# Antibody Fv variants against a Micromonospora cytoplasmic protein

The target was a cytoplasmic protein from Micromonospora, or possibly one domain of it.

Target sequence: MATFDEWLTAYDVVYRALPATSDLACPNCGHRTLRIVFTARPAAAEGYVSFWCDTCLEGIYVSRAPVPPGVTARSTDEPSEERNRGIPDYRLVT

Starting Fv, with the heavy and light chains each numbered sequentially: VH: QVQLVQSGAEVKKPGASVKVSCKASGYTFTFYVINWMRQAPGQGLEWMGWIYTLLGTPTYADKFQGRVTFTLDTSISTAYMELSRLRSDDTAVYYCARAGNFSHRYLAYWGQGTLVTVSS VL: DVVMTQSPLSLPVTLGQPASISCRSSQSALDANGDNELHWYLQKPGQSPQLLIYLASNRASGVPDRFSGSGSGTDFTLKISRVEAEDVGVYYCMQGTVSTDTFGQGTKLEIK

In silico complex, binder last:
């Protein structure tokens, strides 16, 4: 099982590359299915982040991060089913 | 152990600037944001903003926008807060703090505080 | 922006008696995961604030079980079942949002 620090290391690599896609292996299972979604208020420069692996369904939640230039954040004004579309109920590593 | 150690007390005149340091140890510095707060004598806690330590990206509370600057030196795991054009009502204890968990906002680790006194 | 309102602001309590502090937020404290980002701190005289309760109801490490937190959304309560001398200080609630952290005004607890 990957540790919280290993997940944060993976998150840092993916975050720095945005808006470019990363082909980074999941720190837990090795599959190249890492996903990242930002959600923010329309006026805010910061959002919260869902970062997970679509294969092993583990990941982290980042409570506050700047939205990088060129990244489209989902809006907190959307209904929850729309802003959570495609985000599975992954296990939160802590 | 996570530890935040701040620089010592400062006495400044109105119009000057002050730079407070917050040296972190016991964890990977770029994994956690650093929050800055202040507390005027006899008053409550006031949030000043935070810095995203991975990229050095600051966010300032509206009240402080234009007068405060947050910076980092990641090579020594240190955050800085600089407040310019000081007034007597900037006299306060200044704190840095880090959340207990990256996913949440509860401030589990606090520096010891830095008294900044602004007087003629 | 979030407005946090604590009540009471001054709380004289007889040693050994219960105490209760209310915190109300202008915005829901629930985050995207359903956790309440509402936290309580105690600042003892001459000290830095220390975390007491996190995520509405969880006691921080080393905090005695006479402290309890409750509530969800906008209304939260901190209770002390039996006040002891070392509980003297100022209690702050705080709500974290994506954009800001907002403290309540503080409740000064004194032994009368």
């Amino acid at each position: 099982m990957a540790t919280f620090d290993e997940w944060l290391t993976a998150y840092d690599v993916v975050y720095r590359a945005l808006p470019a896609t990363s082909d980074l292996a999941c720190p837990n299972c090795g599959h190249r299915t890492l996903r990242i979604v930002f959600t923010a208020r329309p006026a805010a420069a910061e959002g919260y982040v869902s970062f997970w692996c679509d294969t092993c369904l583990e990941g982290i939640y980042v409570s506050r991060a700047p939205v990088p230039p060129g990244v489209t954040a989902r809006s907190t004004d959307e209904p929850s089913e729309e802003r959570n579309r495609g985000i599975p109920d992954y296990r939160l590593v802590t | 152990q996570v530890q935040l150690v701040q620089s010592g007390a400062e006495v400044k005149k109105p119009g000057a600037s002050v730079k407070v340091s917050c040296k972190a140890s016991g964890y990977t510095f770029t994994f956690y944001v650093i929050n800055w707060m202040r507390q005027a004598p006899g008053q409550g806690l006031e949030w000043m903003g935070w810095i995203y330590t991975l990229l050095g990206t600051p966010t300032y509370a509206d009240k402080f926008q234009g007068r405060v600057t947050f910076t980092l030196d990641t090579s020594i795991s240190t955050a800085y807060m600089e407040l310019s054009r000081l007034r007597s009502d900037d006299t306060a204890v200044y704190y840095c703090a880090r959340a207990g968990n990256f996913s949440h906002r509860y401030l589990a680790y606090w520096g010891q505080g830095t008294l900044v006194t602004v007087s003629s | 922006d979030v407005v946090m309102t604590q009540s009471p602001l001054s709380l004289p309590v007889t040693l050994g008696q219960p105490a209760s502090i209310s915190c109300r937020s202008s915005q829901s404290a629930l985050d995207a995961n359903g956790d309440n980002e509402l936290h309580w701190y105690l600042q003892k005289p001459g000290q830095s604030p220390q975390l007491l309760i996190y995520l509405a109801s969880n006691r921080a490490s080393g905090v005695p079980d006479r402290f309890s937190g409750s509530g969800s959304g906008t209304d939260f309560t901190l209770k002390i079942s039996r006040v002891e001398a070392e509980d003297v200080g100022v209690y702050y609630c705080m709500q974290g949002t994506v954009s800001t952290d907002t403290f309540g005004q503080g409740t000064k607890l004194e032994i009368k």

All structures and outcomes here were computed with a structural model and, though plausible, have not been checked by measurement.

## Round 1: light V98D

Light V98D, in CDR-L3, was predicted to bind much more weakly than the starting design, which remained the baseline. The valine had rested against target E46, G47 and Y48, with its backbone hydrogen-bonded to target R64. The mutant could not be placed reliably. A short carboxylate so near target E46 may have traded packing for repulsion.

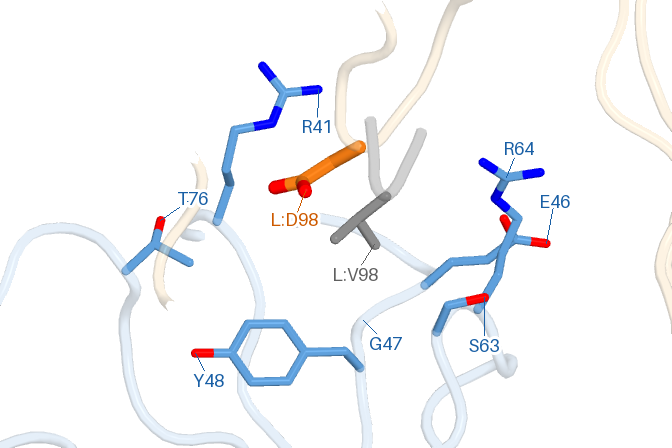
Light V98D, with the old side chain in gray, the new one in orange, and target residues including E46, G47, Y48 and R64 in blue. The close-ups each come from a single predicted structure, whose polar contacts are dashed; the text counts only contacts that most of the models share.

## Round 2: light-chain baseline with heavy H104N

Heavy H104N, in CDR-H3, made predicted binding far weaker and was dropped. The histidine had only grazed target S63, and the mutant had no dependable pose, so the contacts did not explain a loss this large.

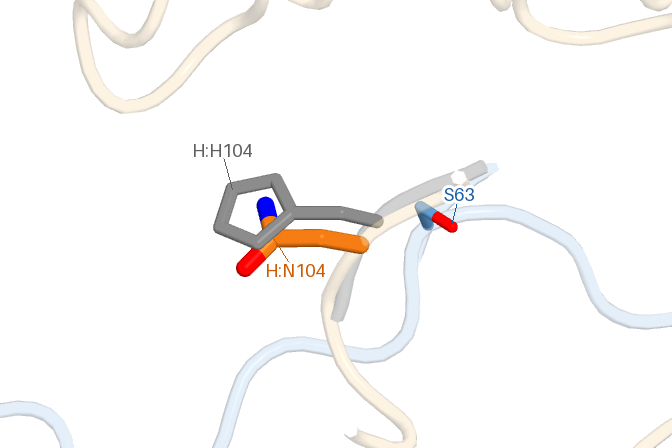
Heavy H104N beside target S63.

## Round 3: light S99G

With light S99G in CDR-L3, the Fv was predicted to bind much more weakly, and the baseline stood. The serine had made only marginal contact with target E46 and R64, and the mutant's placement was uncertain. Glycine may have loosened a loop whose neighbouring backbone groups held target R64.

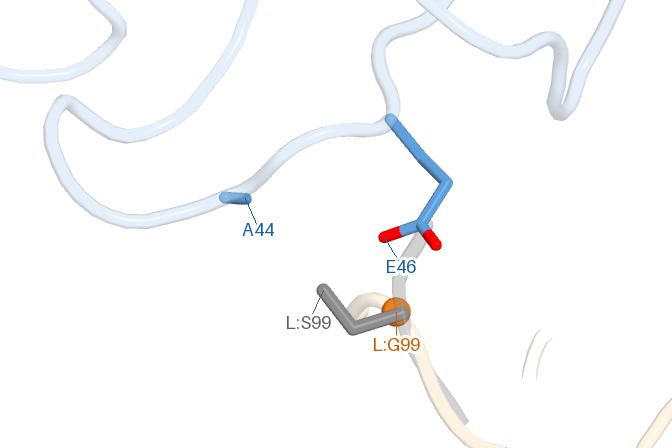
Light S99G laid onto the baseline pose, near target A44 and E46.

## Round 4: light D101Y

The CDR-L3 mutation light D101Y was predicted to bind far more weakly and was not kept. The aspartate had formed a salt bridge with target R64. No reliable complex emerged with tyrosine, whose bulky, neutral side chain probably left that arginine without a charge partner.

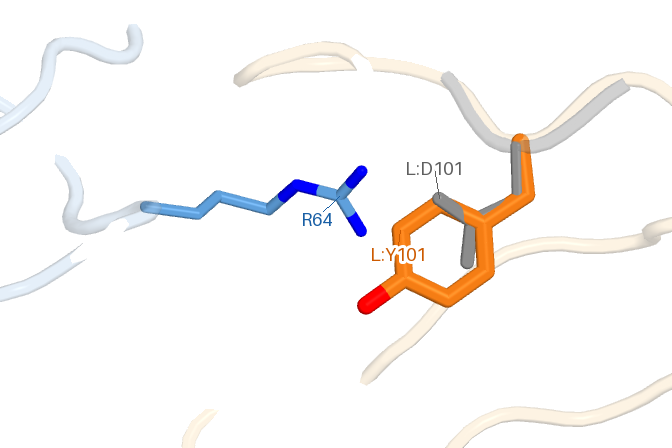
Light D101Y laid onto the baseline pose, with target R64.

## Round 5: heavy W50Y, light A32Y and light V98E

Together, heavy W50Y (CDR-H2), light A32Y (CDR-L1) and light V98E (CDR-L3) left predicted binding about the same, and none was carried forward.

Heavy Y50 kept the tryptophan's packing on target E46 and R64 and added a hydrogen bond to E46, but lost target P66. Light Y32 reached beyond target Y48 to T76 and R83. Light E98 exchanged the valine's contacts for a salt bridge with target R41, which the shorter aspartate of round 1 may have been unable to reach.

Elsewhere, the light S99 backbone bonded to target R64, while heavy T59 let go of target E46 and heavy R105 lost a hydrogen bond to target S63. Gains and losses may have cancelled.

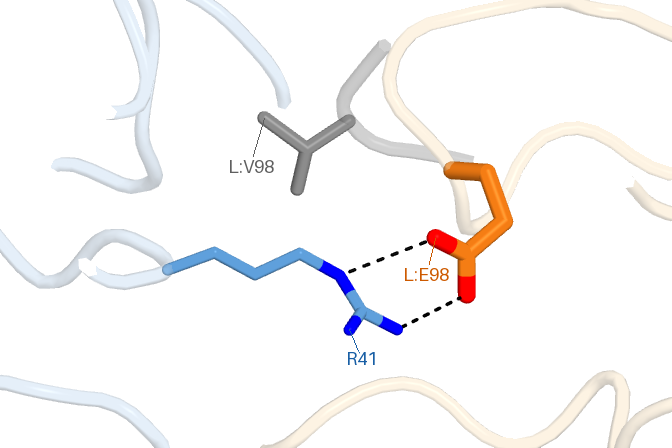
Light V98E and target R41, with the baseline binder laid onto the new pose.

## Round 6: heavy W50L

Heavy W50L was predicted to bind more weakly, so tryptophan stayed. Its broad ring had covered target E46, R64 and P66, whereas the leucine variant had no trustworthy pose. Since tyrosine had been tolerated alongside other mutations, this position may need a flat aromatic face.

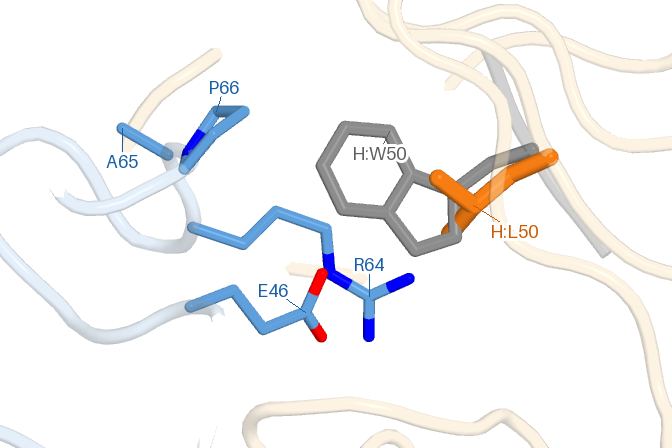
Heavy W50L with target E46, R64, A65 and P66.

## Round 7: heavy Y52V, heavy N101Q and light T97I

Combining heavy Y52V (CDR-H2), heavy N101Q (CDR-H3) and light T97I (CDR-L3) sharply weakened predicted binding, and the set was discarded. Heavy Y52 had hydrogen-bonded to target Y11 and lain against target Y15, A65 and P66. The light T97 backbone had bonded to target R64, while heavy N101 had no persistent contact. The variant's binding mode was unresolved, and the loss could not be assigned to one mutation.

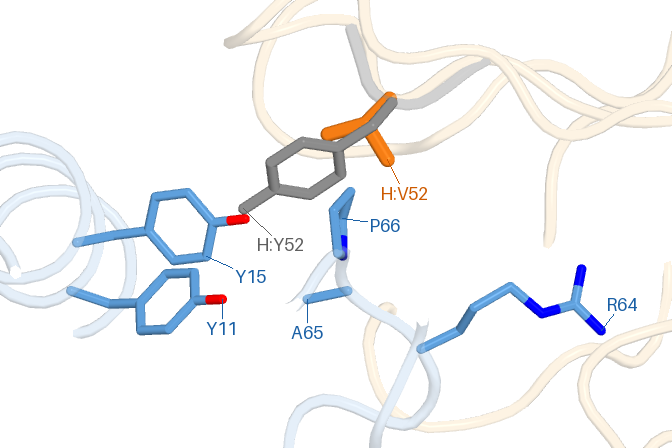
Heavy Y52V laid onto the baseline pose, among target Y11, Y15, A65 and P66.

## Round 8: heavy N101Q

On its own, heavy N101Q was predicted to bind much more weakly and was rejected. It could therefore have accounted for round 7, leaving the other two mutations there unjudged. The contacts offered no explanation, as the asparagine had no steady target partner and the mutant could not be confidently positioned.

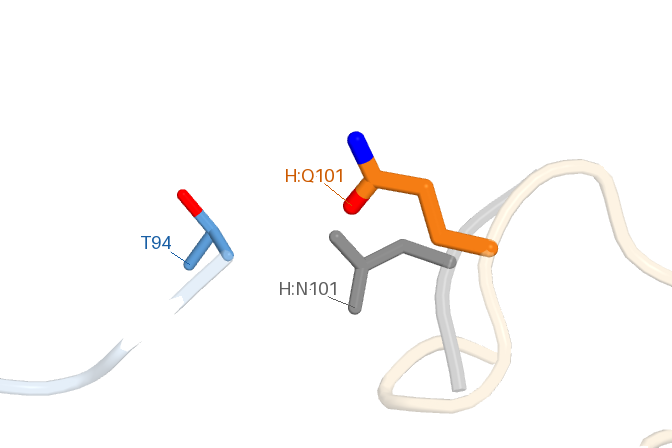
Heavy N101Q with target T94.

## Round 9: heavy F102V

Heavy F102V, in CDR-H3, was predicted to bind much more tightly and became the baseline. The phenylalanine had packed against target F4, L8 and V62. Valine gave up V62 but kept the other two, and formed a backbone-to-backbone hydrogen bond with target S63.

Heavy F31 spread onto target T9 and D12, and heavy N35 bonded to target R64. Packing was lost from heavy T59 and light V98 to target E46, and from heavy R105 to target S63. The smaller, β-branched side chain may have fitted this hydrophobic patch better while favoring an extended backbone suited to pairing.

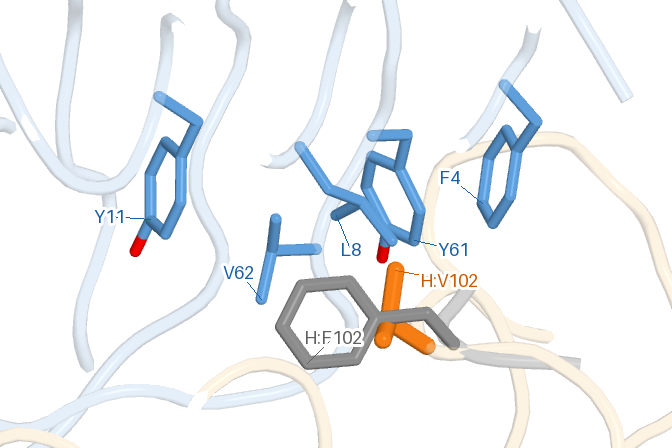
Heavy F102V with target F4, L8, Y11, Y61 and V62.

## Round 10: heavy Y32M, L54M and S103Y

The variant carrying heavy Y32M, L54M and S103Y, one in each heavy CDR, was predicted to bind more weakly than the new baseline and was set aside. Heavy M32 lost the tyrosine's faint contact with target F4, and heavy M54 shifted some packing from target R16 to Y11. Heavy Y103 added contacts with target F4 and I60, and bonded to the backbone of target V93 instead of Y61.

Heavy F31 also withdrew from target T9 and D12, and heavy R105 lost a hydrogen bond to target S63. The new contacts may have displaced more useful ones, though no single cause was isolated.

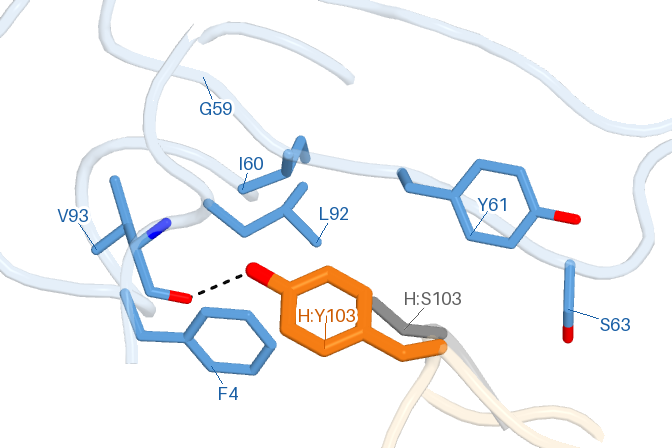
Heavy S103Y with target residues including F4, I60, Y61 and V93.

## Round 11: light N33D

Predicted binding weakened with light N33D, in CDR-L1, and the baseline was unchanged. The asparagine had lain against target Y61, which the aspartate scarcely reached. A charged group is costly to strip of water beside an aromatic ring, and this probably outweighed an added backbone hydrogen bond from heavy V102 to target S63.

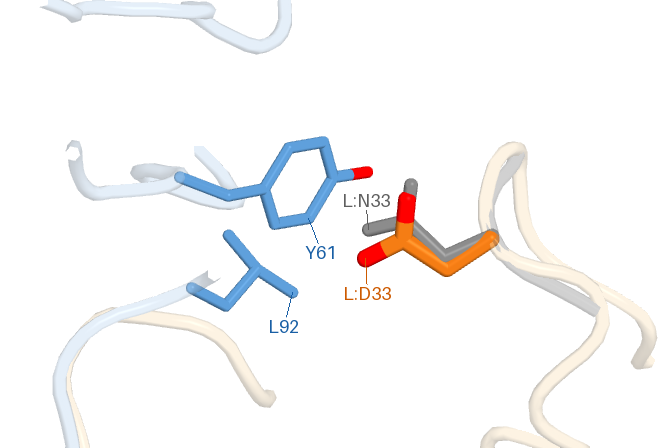
Light N33D with target Y61 and L92.

## Round 12: light N33L

Light N33L was predicted to bind far more tightly and joined heavy V102 in the baseline. Leucine retained the contact with target Y61 and extended to target L92, while light A32 also settled against Y61. Taken with round 11, this suggested a hydrophobic patch that preferred a nonpolar partner to an amide or a carboxylate.

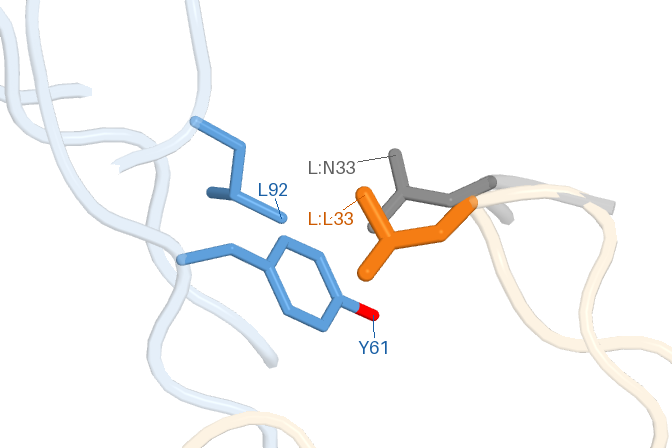
Light N33L with target Y61 and L92.

## Round 13: heavy F31H, V33D and A99L

With heavy F31H and V33D in CDR-H1 and heavy A99L in CDR-H3, the Fv was predicted to bind more tightly, and all three were carried forward. Heavy H31 still packed on target D5 and L8, but replaced packing on target T9 and D12 with a hydrogen bond to T9. Heavy V33 had brushed target R64, whereas D33 had no steady partner, and neither residue at heavy position 99 had one.

Heavy T30 gained a hydrogen bond to target D12, and heavy Y32 met target L8. Hydrogen bonds from heavy N35 to target R64 and from heavy Y52 to target Y11 disappeared, as did heavy W50's contact with target E46. A more polar CDR-H1 may have suited this partly polar helix, but the gain belonged to the set.

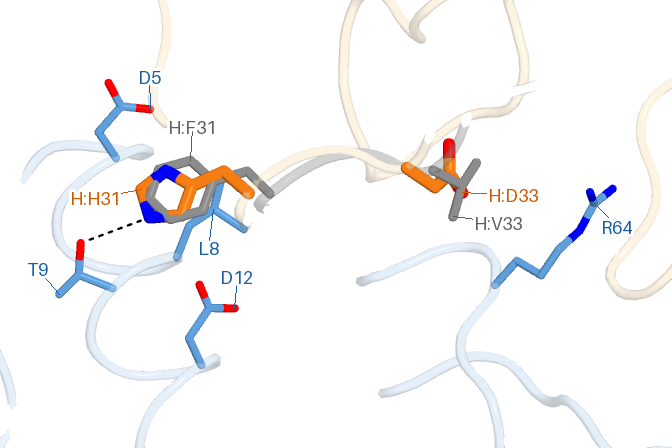
Heavy F31H and V33D with target D5, L8, T9, D12 and R64.

## Round 14: light S99W

Light S99W made little difference to predicted binding and was not adopted. In this baseline the serine hydrogen-bonded to target R41 and E46. Tryptophan instead leaned on R41 and bonded to the E46 backbone, while heavy T59 bonded to target E46 and light V98 regained target Y48. The position seemed to accept small or large side chains, consistent with flexibility having been glycine's problem in round 3.

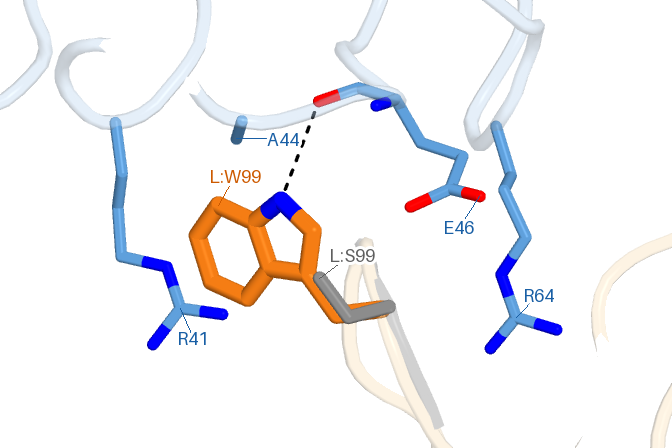
Light S99W with target R41, A44, E46 and R64.

## Round 15: heavy H31Y, heavy N101R and light T97S

The combination of heavy H31Y, heavy N101R and light T97S was predicted to bind more weakly, so the baseline held. Heavy Y31 reproduced the histidine's contacts, and light S97 kept the backbone bond to target R64. Heavy N101 had by now come to rest on target F4, whereas arginine only skimmed target T94.

Heavy Y52 recovered target Y11 and A65. However, heavy T30 and S103 lost their hydrogen bonds to target D12 and Y61, respectively, and heavy Y32 left target L8. Round 8 made the longer side chain at heavy position 101 a plausible but unproven cause.

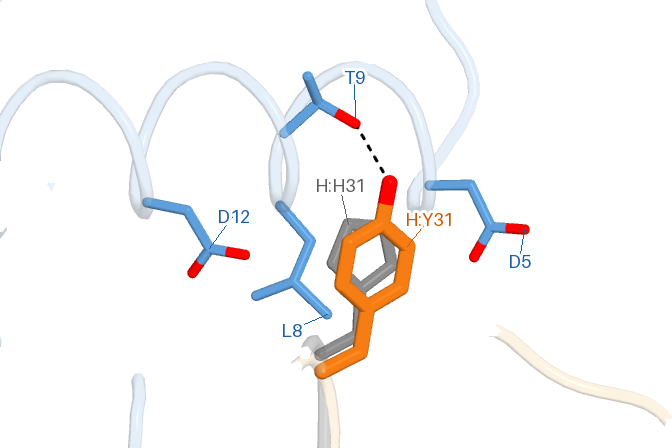
Heavy H31Y with target D5, L8, T9 and D12.

## Round 16: heavy L55W

Heavy L55W, in CDR-H2, was predicted to bind about as tightly as the baseline, and leucine was retained. Tryptophan kept target Y15 and added target P68 and P69, while heavy Y52 regained target Y11 and A65. The extra contacts brought no clear benefit, perhaps because the added surface lay at the rim of the site.

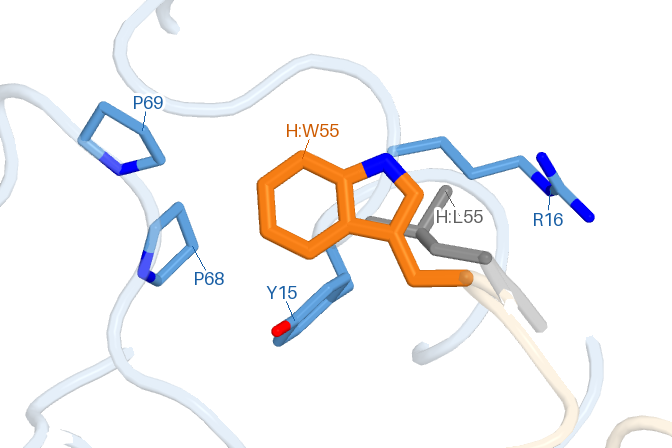
Heavy L55W with target Y15, R16, P68 and P69.

## Round 17: heavy Y52F

Heavy Y52F left predicted binding essentially unchanged and was not taken up. Both rings packed against target Y15 and P66. The tyrosine had no hydrogen bond to target Y11 in this baseline, which probably made its hydroxyl dispensable.

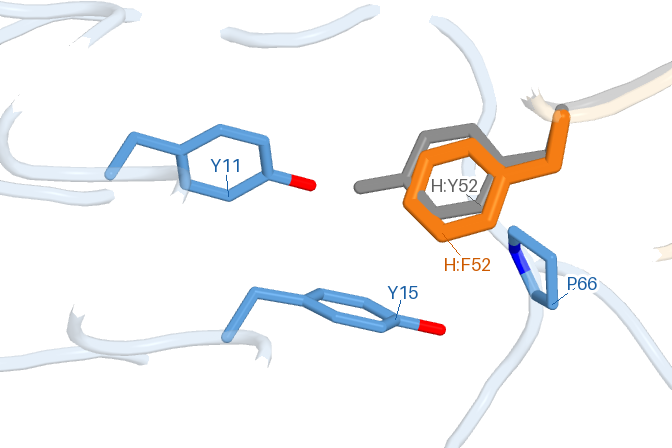
Heavy Y52F with target Y11, Y15 and P66.

## The final design and what the target favors

The best design overall was the baseline from round 13, predicted to bind much more tightly than the start. It carried heavy F31H, V33D, A99L and F102V, together with light N33L.

Final sequence: VH: QVQLVQSGAEVKKPGASVKVSCKASGYTFTHYDINWMRQAPGQGLEWMGWIYTLLGTPTYADKFQGRVTFTLDTSISTAYMELSRLRSDDTAVYYCARLGNVSHRYLAYWGQGTLVTVSS VL: DVVMTQSPLSLPVTLGQPASISCRSSQSALDALGDNELHWYLQKPGQSPQLLIYLASNRASGVPDRFSGSGSGTDFTLKISRVEAEDVGVYYCMQGTVSTDTFGQGTKLEIK

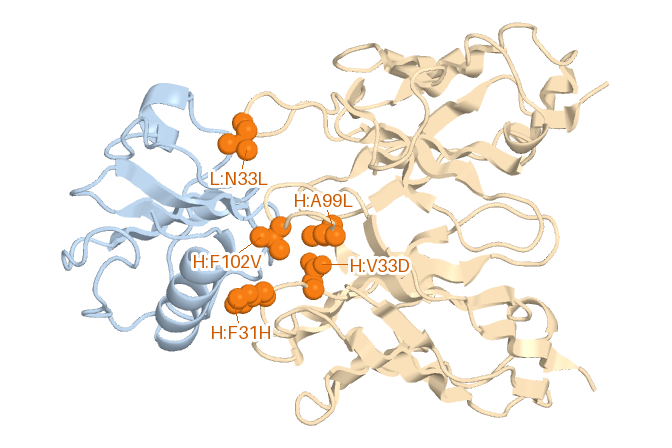
The whole final complex, with the target in pale blue, the binder in pale orange and the side chains that differ from the start as orange spheres.

The predictions favored a binder anchored on the target's S63–R64 loop. Heavy residues 102, 104 and 105 hydrogen-bonded to target S63, while the CDR-L3 backbone and an acidic side chain at light 101 held target R64. Aromatic rings at heavy 50 and 52 covered target R64 to P66 and Y15, with no apparent need for the hydroxyl at 52.

The clearest predicted gains came from modest aliphatic side chains: valine at heavy 102 against target F4 and L8, and leucine at light 33 against target Y61 and L92. Polar side chains at heavy 30 and 31 appeared to suit target D12 and T9, although that evidence came from a combined change.

The predictions disfavored aspartate at light 33 or 98, glycine at light 99, tyrosine at light 101 and leucine at heavy 50. They also favored keeping heavy N101 and H104, despite their sparse starting contacts. Tryptophan at heavy 55 or light 99 was tolerated, but its new contacts did not tighten predicted binding.